The target is a thioredoxin-like fold domain-containing protein from unclassified Candidatus Gracilibacteria.

Target sequence: MKVKIYGEGAEAQELLDKVNNSLEDLGLSDFMEVEVTMDEELKNSLSISKTPALIIEEEAIDFRDTIFEGIVPSDEEVKSMFISIIGGGGESSGGCSSGSCGTCSTGCH

Starting nanobody, numbered sequentially along the chain: QVQLQESGGGLVQAGGSLRLSCTTSGFTYSIYYMSWFRQAPGEEREFVGRIIPMFDFGRYADSVKGRFTISRDNAKNTFYLQMNSLKTEDTAVYYCAAWEGFIYKFYWGQGTQVTVSS

Backbone model:
Amino acid sequence: MKVKIYGEGAEAQELLDKVNNSLEDLGLSDFMEVEVTMDEELKNSLSISKTPALIIEEEAIDFRDTIFEGIVPSDEEVKSMFISIIGGGGESSGGCSSGSCGTCSTGCH
Amino acid sequence: QVQLQESGGGLVQAGGSLRLSCTTSGFTYSIYYMSWFRQAPGEEREFVGRIIPMFDFGRYADSVKGRFTISRDNAKNTFYLQMNSLKTEDTAVYYCAAWEGFIYKFYWGQGTQVTVSS
Repeated sequence: MKVKIYGEGAEAQELLDKVNNSLEDLGLSDFMEVEVTMDEELKNSLSISKTPALIIEEEAIDFRDTIFEGIVPSDEEVKSMFISIIGGGGESSGGCSSGSCGTCSTGCH
Repeated sequence: QVQLQESGGGLVQAGGSLRLSCTTSGFTYSIYYMSWFRQAPGEEREFVGRIIPMFDFGRYADSVKGRFTISRDNAKNTFYLQMNSLKTEDTAVYYCAAWEGFIYKFYWGQGTQVTVSS
């Protein structure tokens, strides 16, 4: 999983600091990559219109989307965001494996 | 057990409005990402819009932007798709989808039919 911050300057740095602190507090710093960028392809493909923006990428399922833009959330909001993203992951390892590969959305065991 | 259930589909005249509901249950964590998709006969499933409820941040397909709005009612564990200025090309089965926590737990509803007549 990769975290991208689209932006520059003080607000992008503030968001980067909050992201790094949250990942450290959660013990995830070694498992998630964080990048600050002004890549125009990223901006255009996701229609980013405000900075800073936070993007989550997961290559295993070809997922890439903007989570928020034009704000720097509080430390608590950033941490809560990561808890929400990660918390379900721990439970999913048991919940989807009991069905056929195409039916993880139905019939939990 | 996790479930998503759509309701509110039906027949509506072009130019009219309809509100779909997606009732959620069985989630252990807060839903972090909620989407609406649609599929017309003989076509691939098409993205309609999604909301990031924590930040009240919505994105919509260009074909529905300005006409459709996603909202939620936390007290009822329900998301809505408000569809205004409906066109015959909006005729499709509409699906809600959501994921809980990590992106690997993506859940689909069973769909609700929307038919827009001229």

The structures and binding effects here are all model predictions, so experiments could tell a different story.

## Round 1: T28H and R59L

The binder's Thr28, in CDR1, has no lasting contact with the target. Its Arg59, in CDR2, forms a salt bridge with target Glu69 and a hydrogen bond to the backbone of target Ser47.

With both substitutions, the nanobody is expected to be a much weaker binder, and it cannot be placed reliably on the target. Leucine can make neither of arginine's polar contacts, a likely cause, though His28 may contribute. The starting design remains the incumbent, the best so far and the base for the next variant.

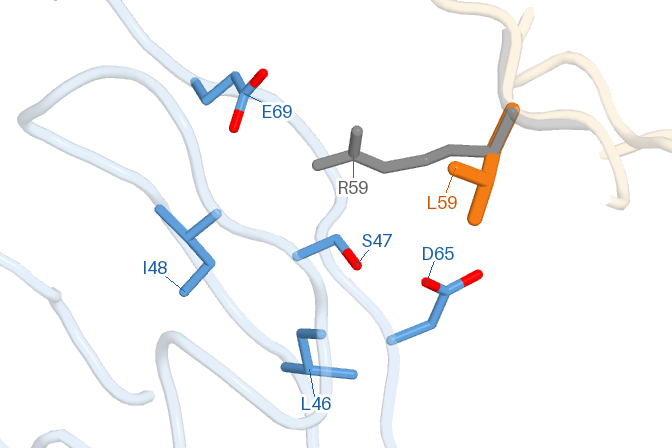
R59L overlaid on the earlier pose near target Ser47 and Glu69, with the old side chain gray, the new one orange and target residues blue. Here and below, any dashes link polar atoms that lie close in one sampled model; some don't hold up in repeat predictions, and the text doesn't count them.

## Round 2: F57P

Proline replaces the binder's Phe57, whose ring lies along the target from Thr66 to Glu69.

This substitution alone gives a far weaker predicted binder with no dependable pose. Proline covers much less surface and restricts the backbone, so it could both remove packing and distort CDR2.

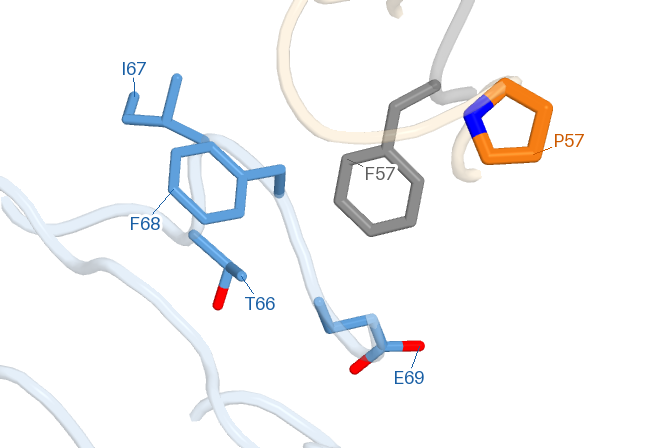
F57P overlaid on the earlier pose beside target Thr66, Ile67, Phe68 and Glu69.

## Round 3: F55V and R59L

The binder's Phe55, also in CDR2, sits against a hydrophobic patch of target Ile67, Phe68, Pro73 and Met81. It becomes valine, while Arg59, the partner of target Glu69, becomes leucine.

Much weaker binding is expected, and the binding geometry is uncertain. Valine is probably too short to span the patch, but its effect cannot be separated from the loss of arginine.

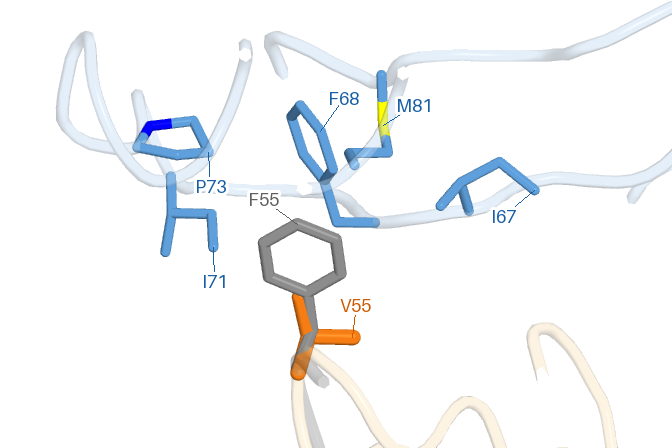
F55V overlaid on the earlier pose among target Ile67, Phe68, Pro73 and Met81.

## Round 4: Y29F and F106Y

One binder ring loses a hydroxyl and another gains one. Tyr29 in CDR1 rests against target Gly87 and Gly88, while Phe106 in CDR3 has no consistent partner.

The variant is expected to be a stronger binder and becomes the incumbent. The pose shifts, with Phe29 still against both glycines and Tyr106 grazing target Phe63. The glycine contact apparently needs no hydroxyl, but these small differences do not clearly explain the gain.

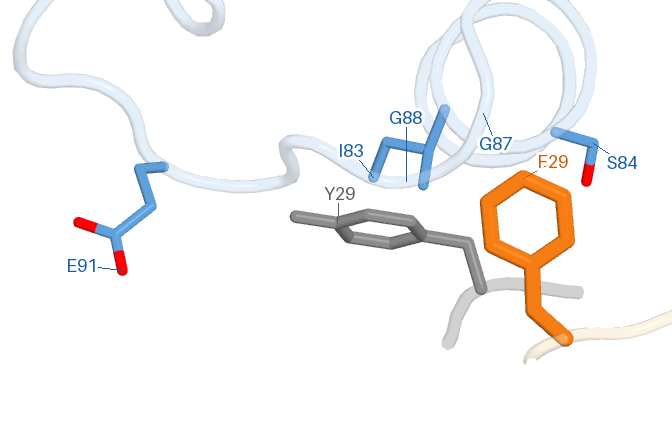
Y29F near target Ser84, Gly87 and Gly88.

## Round 5: F55V and W99F

Two binder aromatics get smaller: Phe55, on the patch around target Phe68, and Trp99, which reaches from CDR3 to target Phe63.

The prediction is a much weaker binder that finds no convincing position. Both substitutions reduce the hydrophobic surface available for burial, and either could be responsible.

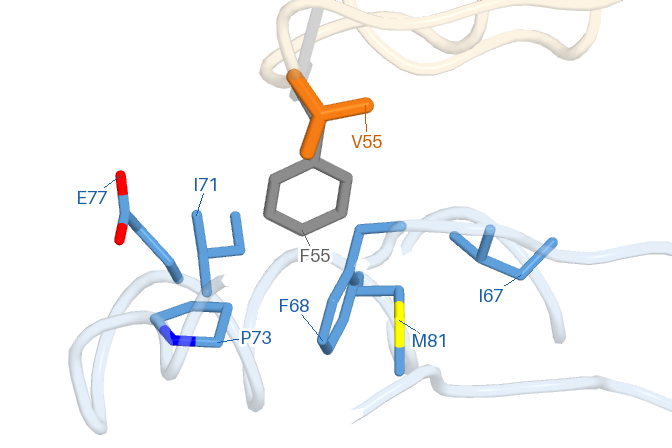
F55V overlaid on the earlier pose near target Phe68, Pro73, Glu77 and Met81.

## Round 6: G101E and F102R

Two charged residues enter CDR3. In the incumbent, Gly101 lightly touches target Ser84 and Gly87, and Phe102 just reaches target Ile86.

This design is expected to bind far more weakly, and its contacts are unresolved. The neighboring target stretch is uncharged, so burying these charges may be costly. The loop may also need glycine's flexibility at 101.

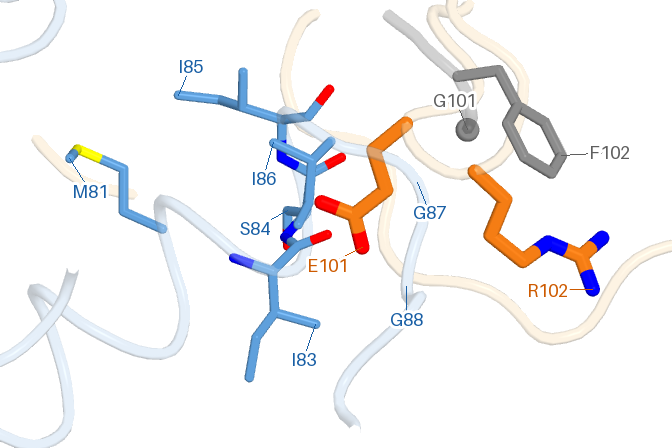
G101E and F102R overlaid on the earlier pose along target Ile83 through Gly88.

## Round 7: I52W

Tryptophan takes the place of Ile52, a CDR2 residue that leans on target Ile67.

A much weaker binder is predicted, without a settled pose. Target Ile67 is already surrounded by the binder's Tyr32, Phe55 and Phe57, so there is probably no room for a bulky indole.

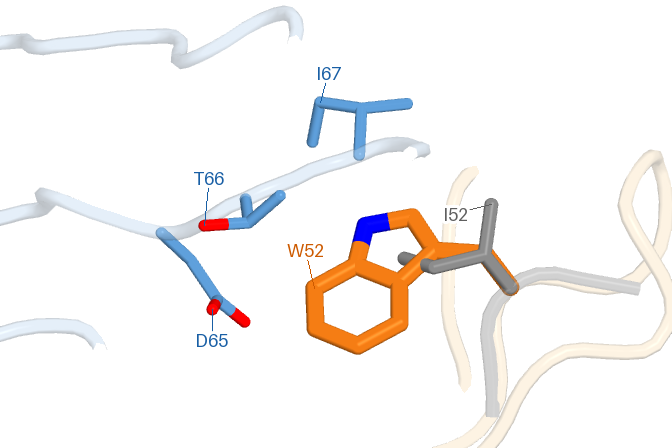
I52W overlaid on the earlier pose facing target Asp65, Thr66 and Ile67.

## Round 8: F57L and R59L

Both CDR2 positions become leucine. Phe57 covers target Thr66 through Glu69, while Arg59 pairs with Glu69 and hydrogen-bonds to the target backbone at Leu46 and Ser47.

Predicted binding falls sharply, and no reliable complex emerges. Leucine keeps position 57 hydrophobic but offers neither a flat ring there nor a charge at 59. Either loss could loosen the hold on this strand.

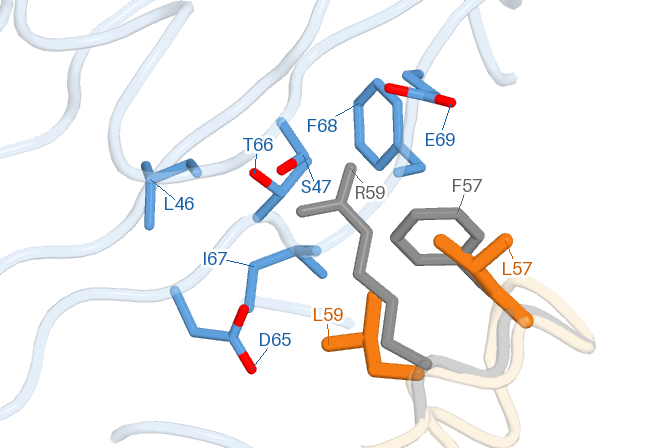
F57L and R59L overlaid on the earlier pose near target Ser47 and Thr66 through Glu69.

## Round 9: F29S and F55M

Serine replaces the binder's Phe29, which lies against target Gly87 and Gly88. Methionine replaces its Phe55 on the hydrophobic patch.

The pair is expected to make a much weaker binder, with no clear placement. Flexible methionine may fill the patch less well than a rigid ring, although removing the ring at 29 could also matter.

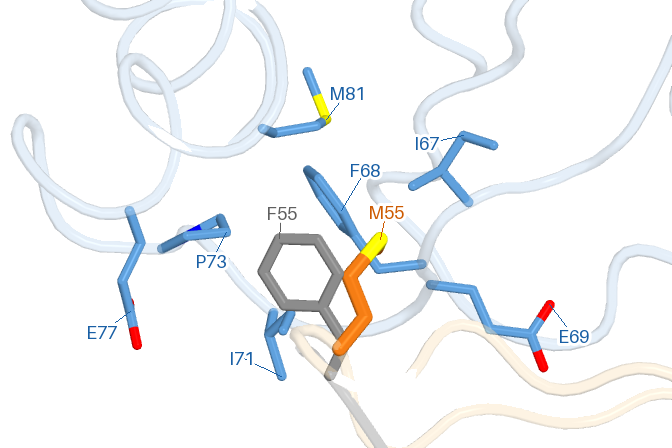
F55M overlaid on the earlier pose among target Ile67, Phe68, Pro73 and Met81.

## Round 10: R50H and F55L

In CDR2, Arg50 makes a salt bridge with target Asp65 and a hydrogen bond to the backbone of target Thr66. It changes together with Phe55, the ring beside target Phe68 and Met81.

The result is a far weaker predicted binder whose pose is doubtful. Histidine is shorter than arginine and mostly neutral, so the salt bridge probably goes, and leucine may leave part of the patch uncovered.

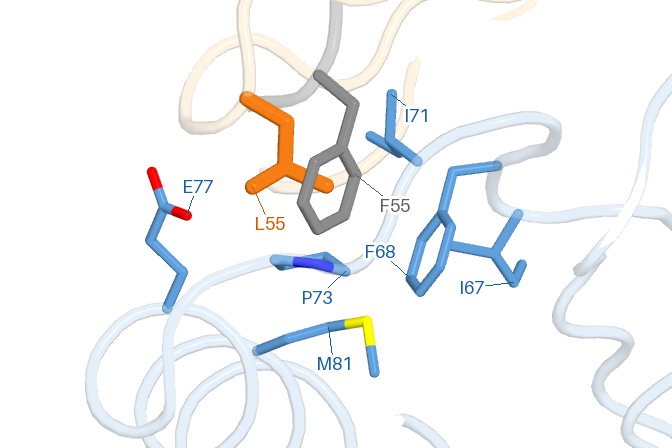
F55L beside target Ile67, Phe68, Pro73 and Met81.

## Round 11: F55S and I103L

The binder's Phe55, on the hydrophobic patch, becomes serine. In CDR3, Ile103, which contacts target Met1, becomes its isomer leucine.

Binding is expected to be much weaker, and the new contacts cannot be assigned. A small polar residue facing a nonpolar surface is the more obvious suspect, but the altered branching at 103 is not tested separately.

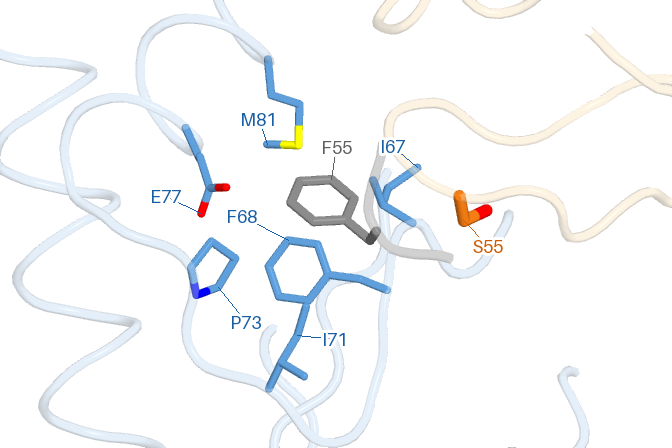
F55S facing target Ile67, Phe68, Pro73 and Met81.

## Round 12: Y33L and Y104L

Two binder tyrosines become leucine. Tyr33 in CDR1 lies against target Phe63 and Asp65, hydrogen-bonding to the latter, and Tyr104 in CDR3 meets target Ile61.

The model expects a far weaker binder and offers no trustworthy pose. Leucine cannot keep the bond to Asp65, and losing either ring may also spoil the fit.

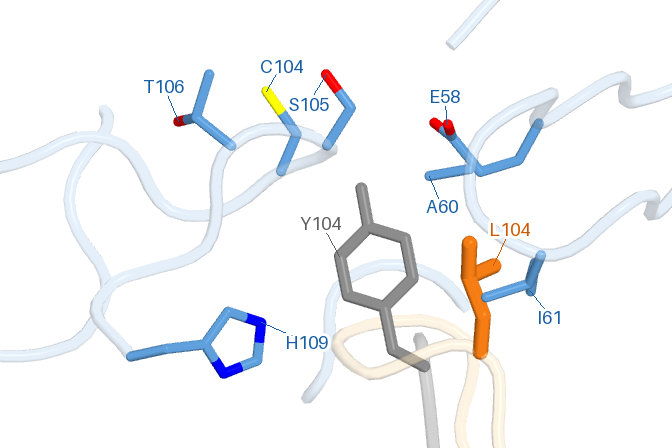
Y104L overlaid on the earlier pose near target Glu58, Ile61 and Cys104.

## Round 13: I52L and Y106A

The binder's Ile52, against target Ile67, changes shape at the same size. Its Tyr106, which only brushes target Phe63, shrinks to alanine.

This variant is predicted to bind much more weakly, with its orientation undetermined. The contacts alone hardly explain so large a drop. Position 52 may be sensitive to branching, or the ring at 106 may support CDR3.

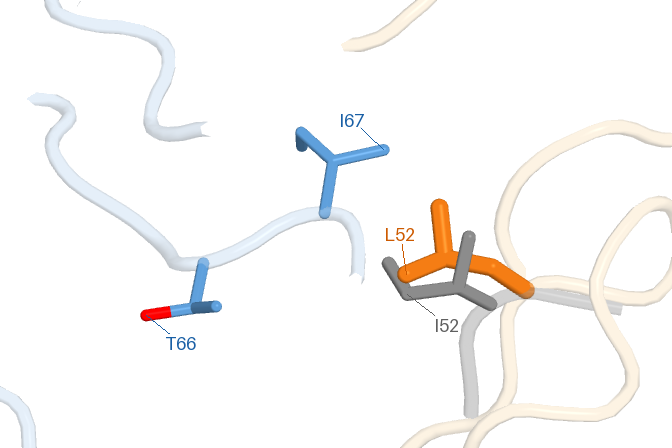
I52L next to target Thr66 and Ile67.

## Round 14: Y33H and F102Y

Histidine replaces the binder's Tyr33, the partner of target Phe63 and Asp65. Its Phe102, in slight contact with target Ile86, gains a hydroxyl.

Although both positions stay aromatic, the design is expected to be a much weaker binder and lacks a credible pose. Histidine may be too short to reach Asp65, though Tyr102 could share the blame.

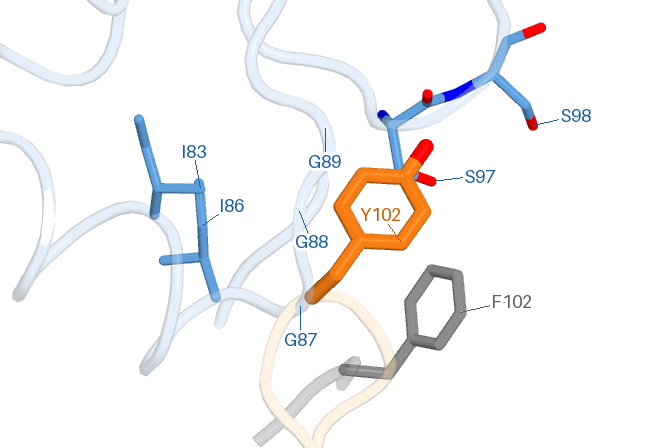
F102Y overlaid on the earlier pose near target Ile86, Gly87 and Gly88.

## Round 15: Y33S

Here the binder's Tyr33 changes alone, trading the phenol that meets target Phe63 and Asp65 for a small alcohol.

Expected binding drops steeply, leaving no well-defined complex. This isolates position 33 as important. A hydroxyl by itself seems insufficient, probably because the ring both covers Phe63 and carries that hydroxyl out to Asp65.

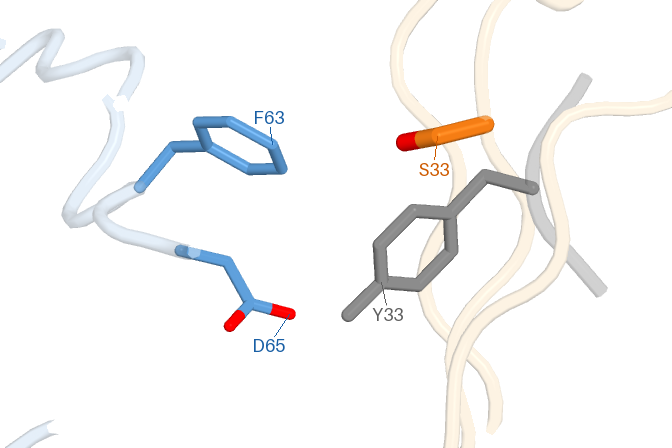
Y33S beside target Phe63 and Asp65.

## Round 16: Y32F and F102G

In CDR1, Tyr32 sits among target Ile67, Met81, Ser84 and Ile85. It loses its hydroxyl, while the binder's Phe102, grazing target Ile86, loses its whole side chain.

This variant is expected to be a much stronger binder and takes over as the incumbent. Phe32 keeps the same neighbors, and Gly102 skims target Ser84 through Gly87. As the pose shifts, the binder's Ile103 gains contact with target Ile61 and a backbone-to-backbone hydrogen bond with target Ile85, while its Phe29 leaves target Gly87 and Gly88.

Phenylalanine may better suit the largely nonpolar site, and glycine may let CDR3 settle closer. Neither substitution can be credited alone.

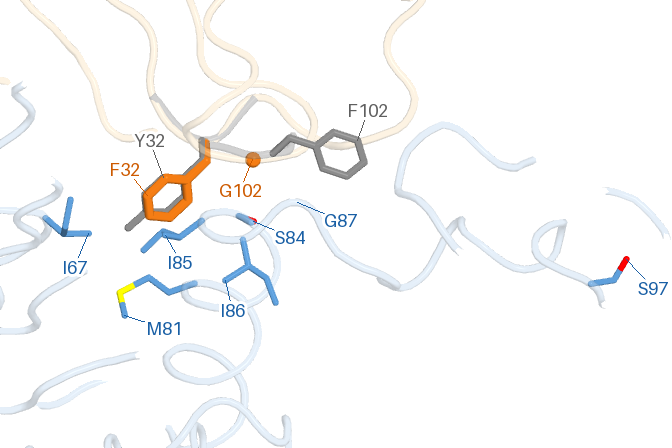
Y32F and F102G with target Ile67, Met81 and Ser84 through Gly87.

## Round 17: R59G and G101H

The binder's Arg59, bonded to target Ser47 and Glu69, becomes glycine. Its Gly101, in light contact with target Ile86 and Gly87, becomes histidine.

Against the new incumbent, this is a far weaker predicted binder with no secure placement. Glycine cannot supply arginine's side-chain bonds, and histidine may crowd the CDR3 turn.

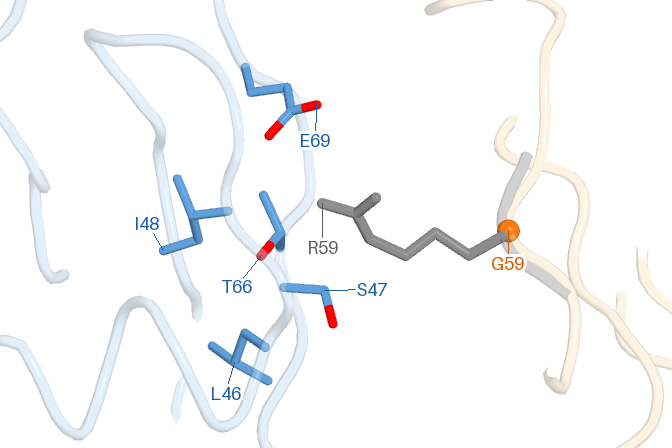
R59G overlaid on the earlier pose near target Ser47, Thr66 and Glu69.

## Round 18: F29D

Aspartate replaces the binder's Phe29, which has no persistent target contact in the incumbent.

The substitution is expected to give a stronger binder, and it is kept. The pose shifts, yet Asp29 has no regular partner either, so direct contacts do not explain the gain. A charged residue may simply suit this spot better than an unused hydrophobic ring.

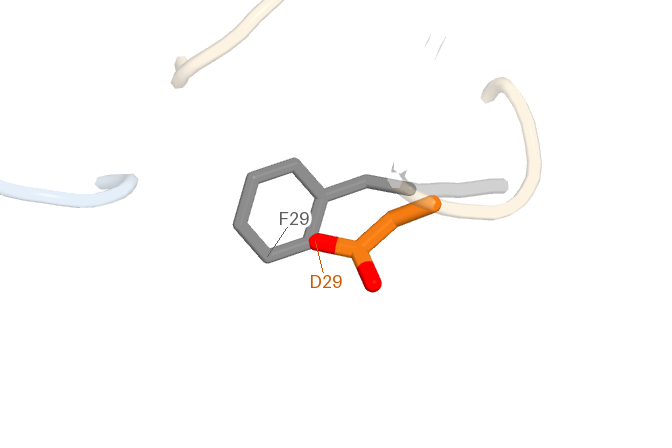
F29D with the old binder overlaid on the new pose and no target residue close enough to draw.

## What the predictions favor

The round 18 design is the best overall. It carries Y29D, Y32F, F102G and F106Y, has a confidently modelled interface, and is expected to be a much stronger binder than the start.

Final sequence: QVQLQESGGGLVQAGGSLRLSCTTSGFTDSIFYMSWFRQAPGEEREFVGRIIPMFDFGRYADSVKGRFTISRDNAKNTFYLQMNSLKTEDTAVYYCAAWEGGIYKYYWGQGTQVTVSS

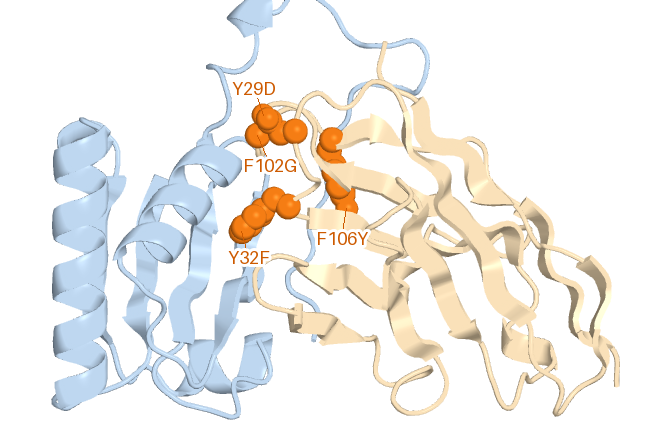
The final complex, with the target pale blue, the binder pale orange and side chains that differ from the start as orange spheres.

The predictions favor a closely fitted hydrophobic center. The binder's Phe32, Ile52, Phe55 and Phe57 surround target Ile67, with Met54 alongside on target Met81. Tryptophan at 52 and proline at 57 each sharply weaken predicted binding. Every variant lacking Phe55 also fares badly, though each carries a second substitution.

Around that center, they favor polar side chains with reach: the binder's Tyr33 and Arg50 for target Asp65, and its Arg59 for target Glu69. Shortening these or removing the positive charges is best avoided, with the most direct evidence at Tyr33.

In CDR3, the favored design has glycines at 101 and 102, with Trp99 and Ile103 against target Phe63 and Ile85 and a backbone hydrogen bond from Ile103 to Ile85. The binder's Tyr104 hydrogen-bonds to target Glu58, and its Tyr106 meets target Cys104. Variants that add charge or bulk at 101 and 102 are disfavored. At binder position 29, once it no longer touches the target, the predictions prefer aspartate to phenylalanine.